Biochemist: The target is a chalcone isomerase domain-containing protein from Burkholderiaceae: MLGFCLYKAELWSPQTPVSADTPFALVLKYERSVSGERMVSTGIDEMQRLAPRPIANDTLNAWREDMQRAFGDVSRGDELCGVYLPGRGARFYTNGTLKADVRDLAFARAFFGIWLDPNTRAPSLRRHLLGESP

The starting nanobody is: EVQLVESGGRLVRTGGSLRLSCAASGRTSSIKGMGWFRQAPGKEREVVAAILLSTNEAWHADFVKGRFTISRDNAKNTVYLQMNSLKPEDTAVYYCAAGDSGRNPFEYAYWGQGTQVTVSS

The two are predicted to dock like this:
Amino acid sequence: MLGFCLYKAELWSPQTPVSADTPFALVLKYERSVSGERMVSTGIDEMQRLAPRPIANDTLNAWREDMQRAFGDVSRGDELCGVYLPGRGARFYTNGTLKADVRDLAFARAFFGIWLDPNTRAPSLRRHLLGESP
Amino acid sequence: EVQLVESGGRLVRTGGSLRLSCAASGRTSSIKGMGWFRQAPGKEREVVAAILLSTNEAWHADFVKGRFTISRDNAKNTVYLQMNSLKPEDTAVYYCAAGDSGRNPFEYAYWGQGTQVTVSS
């Protein structure tokens, strides 16, 4: 999921600087095919790694189900858009079509943390998304 | 380049409704986000609403939630601001703005000339 070879990423926000109180959209334009199953499993693994404390199994199961609705298989040229809505949760689009509306703020914060947490696996990508100088 | 032309601003009474339009022309294929801003005399320009053109996902500032709605015509690079339940404090010049794919879509590179909205008691 966090691969320079998998997609190009952009972070779009009507307000700057971006924060947990700011709406934003993460747009991933895929350059390779990736299965929905792989996106879900990789995302769950990263959210667990970044969590400050272990995430309860019931929570992980609910989040997995949310992501399974949000992410199907993608091909080269497909565009995924995740919209963070402060105080509410996240909405997920594939090629402009709504796939899931997740009303779970803890999920939304953990999910977008995959890219935006200071401990992300891709710190150069994080700097790019946040508009920080290299 | 991109030109933005707003229309629809006028005098309305408190509680009234108004629809603003913004037409984009020129090299519009690079536009990824559009938004509405307003500026009252002596105040800083503030964002009112914004929309991503790829998804039509919209965002509205808290001070207009439930009253204003941004939308677009999918076949055109035209966005609208439906303004309901207008109040005197909504009186301002309203600006359309657009960002392109070479920058953050909401780091607005292009601006219209503005349209005056006046809400009377």

Structural biologist: Every structure and binding effect here is a computed prediction, presumably a reasonable guess, but not a measurement.

Biochemist: Numbering each chain sequentially, what does Thr55Ser/Phe106His in the nanobody do?

Structural biologist: Thr55 in CDR2 rests against the target's Cys81 and Tyr93, and Phe106 in CDR3 against its Trp12 and Ser13. Predicted binding is weaker than for the starting design. No reliable pose emerges; both replacements reduce nonpolar surface, which may be why.

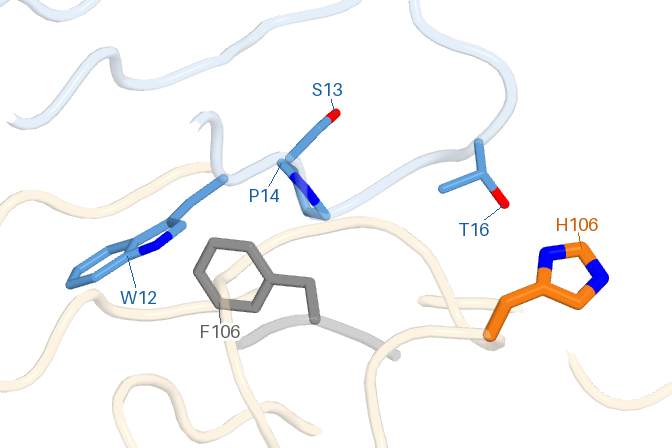
Phe106His is overlaid on the earlier pose, old side chain gray and new orange, with target Trp12, Ser13, Pro14 and Thr16 blue. Here and below, any dashes link polar atoms that lie close in one sampled model; a bond that most other predictions lack is treated as absent in the text.

Biochemist: And Ser54Tyr/Glu57Ile, in CDR2?

Structural biologist: Ser54 grazes target Glu79 and Gly96. Glu57 lies against target Val83 and Tyr93, hydrogen-bonds to that tyrosine and forms a salt bridge with Arg91. The pair is expected to hurt. The variant's placement is uncertain, but isoleucine can make neither polar interaction, a likely cost.

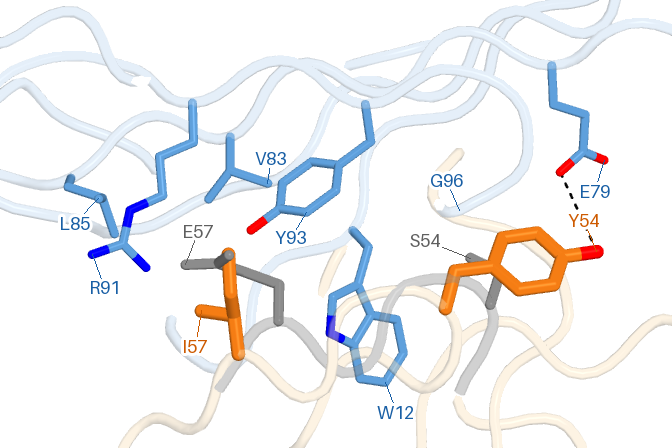
Ser54Tyr/Glu57Ile is shown with target Glu79, Val83, Arg91, Tyr93 and Gly96.

Biochemist: What about Trp59Ala/Pro105Trp?

Structural biologist: Trp59 in CDR2 covers target Pro14, Gln15 and Pro23, while Pro105 in CDR3 meets target Trp12. This scores below the starting design, with no dependable pose. Removing one broad ring may cost packing, and adding another may cause crowding.

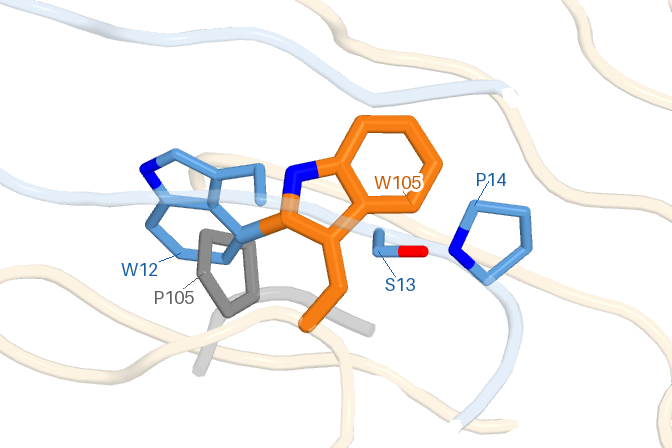
Pro105Trp appears with target Trp12, Ser13 and Pro14.

Biochemist: How does Ser101Tyr/Phe106Gln fare?

Structural biologist: In CDR3, Ser101 brushes target Glu10, and Phe106 leans on target Trp12 and Ser13. Predicted binding is weaker. The new contacts are unresolved, though losing the aromatic ring at 106 could contribute.

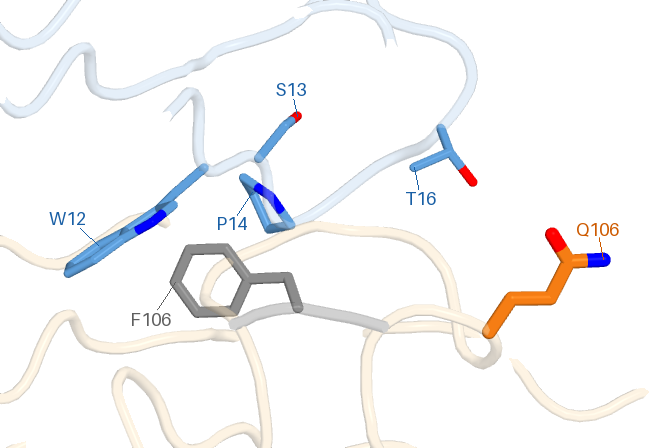
Phe106Gln is overlaid on the earlier pose with target Trp12, Ser13, Pro14 and Thr16.

Biochemist: And Leu53Val/Gly99Pro?

Structural biologist: Neither Leu53 in CDR2 nor Gly99 in CDR3 consistently reaches the target. Predicted binding is about the same, so the starting design remains the current lead. Pro99 only skims target Trp12, probably too lightly to matter.

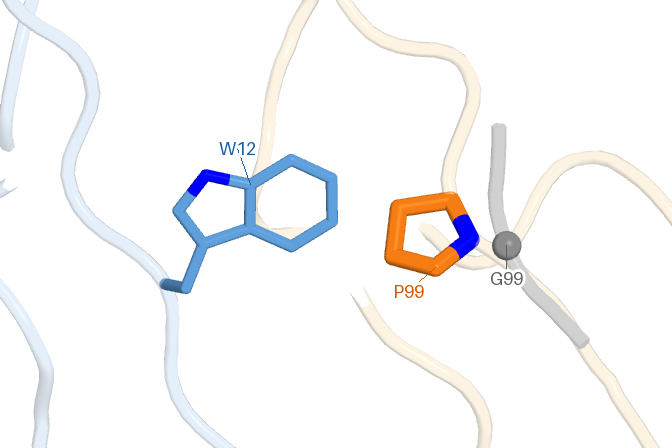
Gly99Pro is shown with target Trp12.

Biochemist: What comes of Trp59Asn/Phe106Met?

Structural biologist: Trp59 sits against target Pro14, Gln15 and Pro23, and Phe106 against target Trp12 and Ser13. Replacing them is expected to hurt. The variant cannot be placed confidently, perhaps because two aromatic faces disappear together.

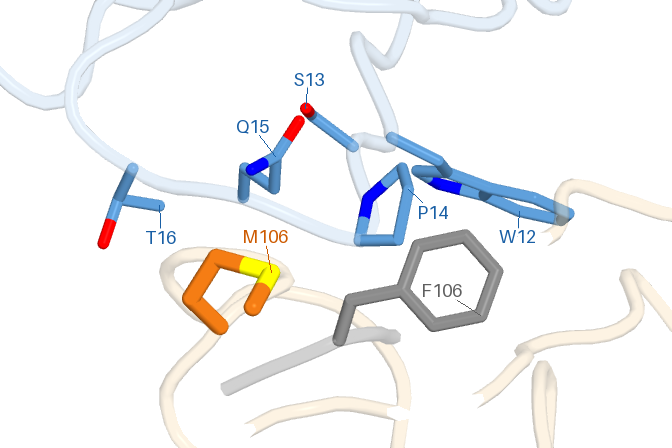
Phe106Met is overlaid on the earlier pose with target Trp12 through Thr16.

Biochemist: What about Asn104Gly/Phe106Tyr, in CDR3?

Structural biologist: Asn104 hydrogen-bonds to the backbone of target Leu11, and Phe106 contacts target Trp12 and Ser13. Predicted binding is stronger, making this the current lead. Gly104 has no persistent contact, while Tyr106 lies against target Thr16, Val18, Leu130 and Gly131. Glycine's flexibility may let the ring resettle, but neither replacement can be credited alone.

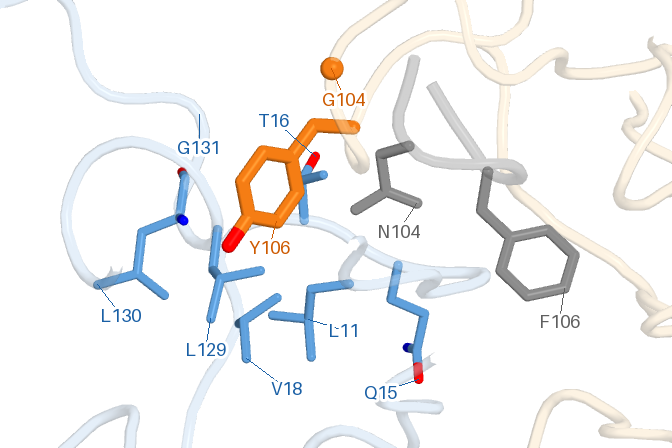
Asn104Gly/Phe106Tyr is shown, old binder overlaid on the new pose, with target Leu11, Thr16, Val18, Leu130 and Gly131.

Biochemist: And Ile51Gly/Ser101Ala?

Structural biologist: Ile51 in CDR2 has no regular target partner, and Ser101 lightly touches target Glu10. The trial scores below the current lead. Neither new residue holds a contact, so the interface explains little; glycine might loosen the strand supporting CDR2.

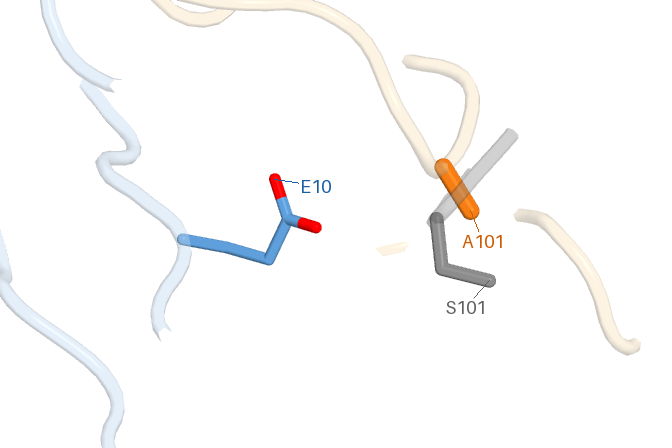
Ser101Ala appears with target Glu10.

Biochemist: What does Ser29Phe/Gly33Ala do in CDR1?

Structural biologist: Ser29 makes no lasting contact, and Gly33 just reaches target Trp12. The pair is expected to help, and both are carried forward. Ala33 now presses against Trp12, while Phe29 finds no steady partner. A methyl group on the indole ring is the plausible gain, though this trial does not isolate it.

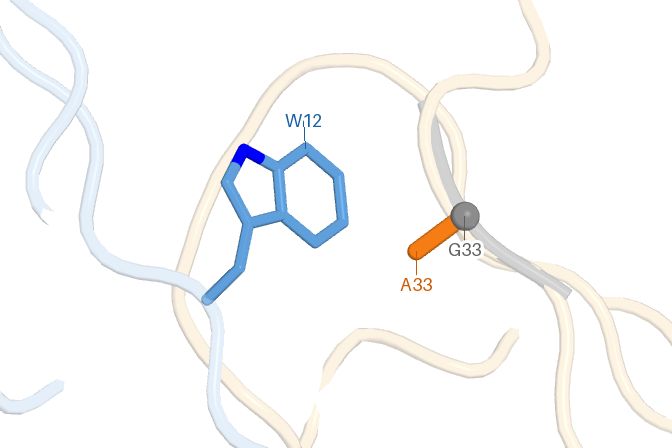
Gly33Ala is shown with target Trp12.

Biochemist: How about Glu57Ile/Gly99Leu?

Structural biologist: Glu57 engages target Val83, Arg91 and Tyr93, and Gly99 now grazes target Trp12. Predicted binding is much weaker, with no trustworthy pose. Losing glutamate's salt bridge and hydrogen bond is again a suspect, and leucine may crowd the loop.

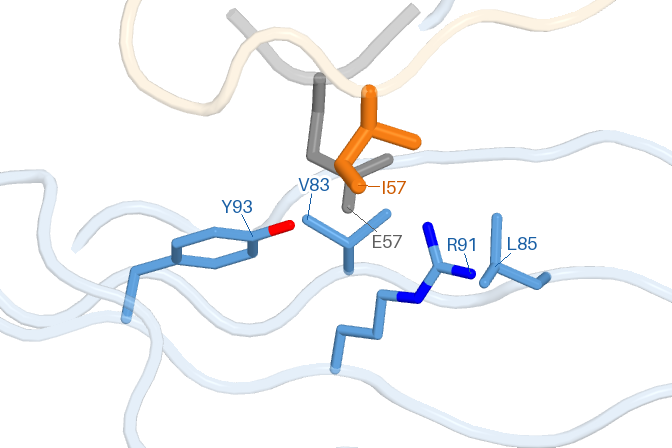
Glu57Ile appears with target Val83, Leu85, Arg91 and Tyr93.

Biochemist: And Ser54Asp/Gly102Leu?

Structural biologist: Ser54 brushes target Gly96, while Gly102 in CDR3 lacks a stable contact. This scores far below the current lead. Without a reliable pose, reasons are speculative: aspartate might repel target Glu79, or leucine might restrict the loop's shape.

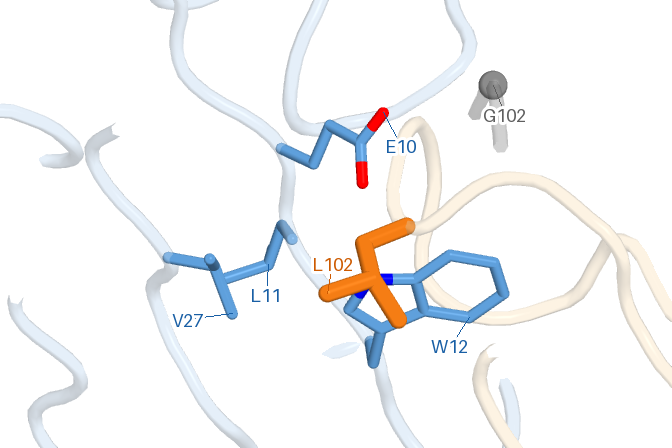
Gly102Leu is overlaid on the earlier pose with target Glu10, Leu11, Trp12 and Val27.

Biochemist: What happens with Gly99Ala/Pro105Thr?

Structural biologist: Gly99 skims target Trp12, and Pro105 now only brushes target Ser13. The trial scores above the current lead and takes its place. Ala99 has no consistent contact, and Thr105 lightly touches target Glu10, Leu11 and His128 through Gly131. Elsewhere in the nanobody, Ser101 gains a hydrogen bond to target Glu10, and Tyr106 leaves target Thr16 and meets that same glutamate. The benefit probably comes from CDR3 rearranging.

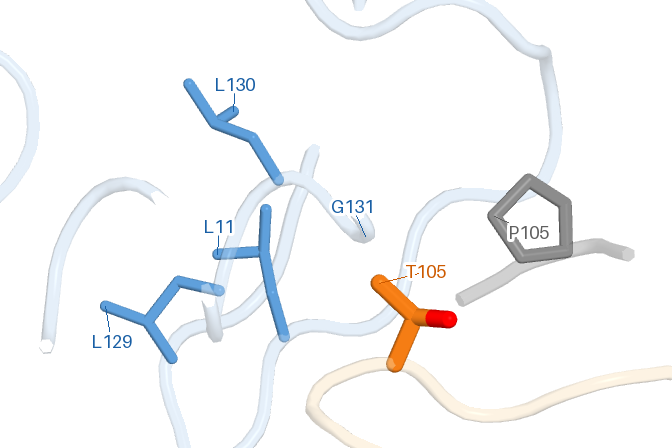
Pro105Thr is shown, old binder overlaid on the new pose, with target Leu11, Leu129, Leu130 and Gly131.

Biochemist: And Ile51Trp/Tyr106Ile?

Structural biologist: Ile51 now grazes target Trp12. Tyr106 nestles against target Glu10, Trp12 and Val27, with a backbone-to-backbone hydrogen bond to Leu11. These replacements are expected to hurt greatly. Trp51 holds no contact; Ile106 loses Val27 but keeps the rest. Isoleucine may lack the ring's reach, or tryptophan may disturb the nanobody's own packing.

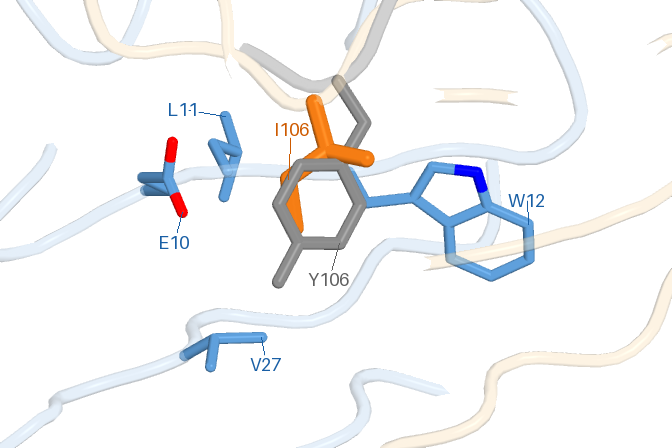
Tyr106Ile appears with target Glu10, Leu11, Trp12 and Val27.

Biochemist: What about Glu57Thr/Gly104Asn?

Structural biologist: Glu57 still engages target Val83, Arg91 and Tyr93, and Gly104 now shares a backbone hydrogen bond with target Leu11. Predicted binding is far weaker. Thr57 retains only Val83, and Asn104 merely brushes target Leu11, His128 and Gly131. The nanobody's Tyr106 also slips from target Glu10 and Trp12 back to Thr16, so both loops probably suffer.

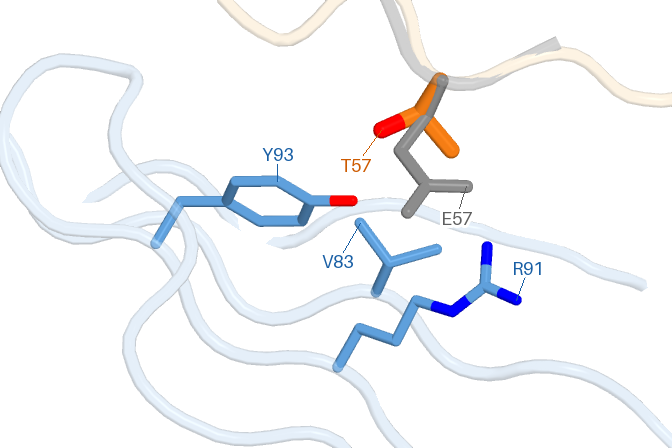
Glu57Thr is shown with target Val83, Arg91 and Tyr93.

Biochemist: How does Arg103Gly/Gly104Arg fare?

Structural biologist: In CDR3, Arg103 just reaches target His128, and Gly104 has its backbone bond to target Leu11. This scores below the current lead. Gly103 has no steady partner, Arg104 only grazes target Leu11, Trp12 and Gly131, and the nanobody's Tyr106 loses its own bond to Leu11. That backbone pairing may need a shape that glycine at 104 adopts most easily.

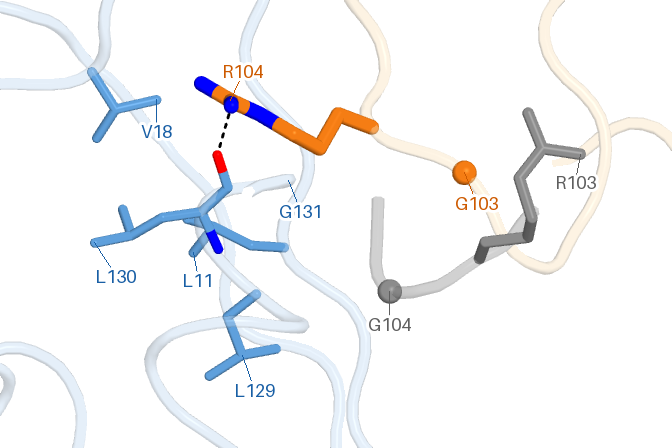
Arg103Gly/Gly104Arg is shown, old binder overlaid on the new pose, with target Leu11, Val18, Leu129, Leu130 and Gly131.

Biochemist: Which design comes out best?

Structural biologist: The one carrying Ser29Phe/Gly33Ala/Gly99Ala/Asn104Gly/Pro105Thr/Phe106Tyr. Its predicted binding is much stronger than at the start, with moderate confidence in the interface. Its sequence is: EVQLVESGGRLVRTGGSLRLSCAASGRTFSIKAMGWFRQAPGKEREVVAAILLSTNEAWHADFVKGRFTISRDNAKNTVYLQMNSLKPEDTAVYYCAAADSGRGTYEYAYWGQGTQVTVSS

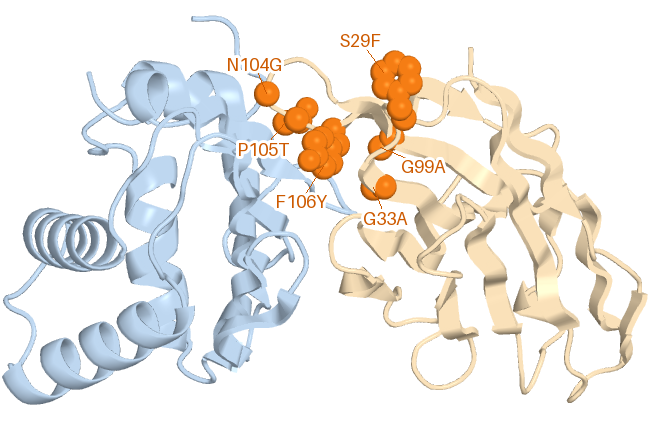
The whole final complex shows the target pale blue, the binder pale orange and side chains differing from the start as orange spheres.

Biochemist: So what does this target want from a binder?

Structural biologist: The predictions favor nonpolar packing around target Trp12, supplied by the nanobody's Ala33, Ala50, Leu52 and the ring of Tyr106. In CDR2, they favor glutamate at 57 for target Arg91 and Tyr93, threonine at 55 against target Cys81 and Tyr93, and a broad aromatic at 59 over target Pro14 and Pro23. In CDR3, they favor a serine hydroxyl at 101 for target Glu10, with glycine at 104 and tyrosine at 106 pairing their backbones with target Leu11.

They disfavor variants that remove the charge at 57 or the rings at 59 and 106, replace Ile51 or Ser54, or put bulky side chains at 102, 104 or 105. Because the replacements all come in pairs, each single-position preference remains an inference.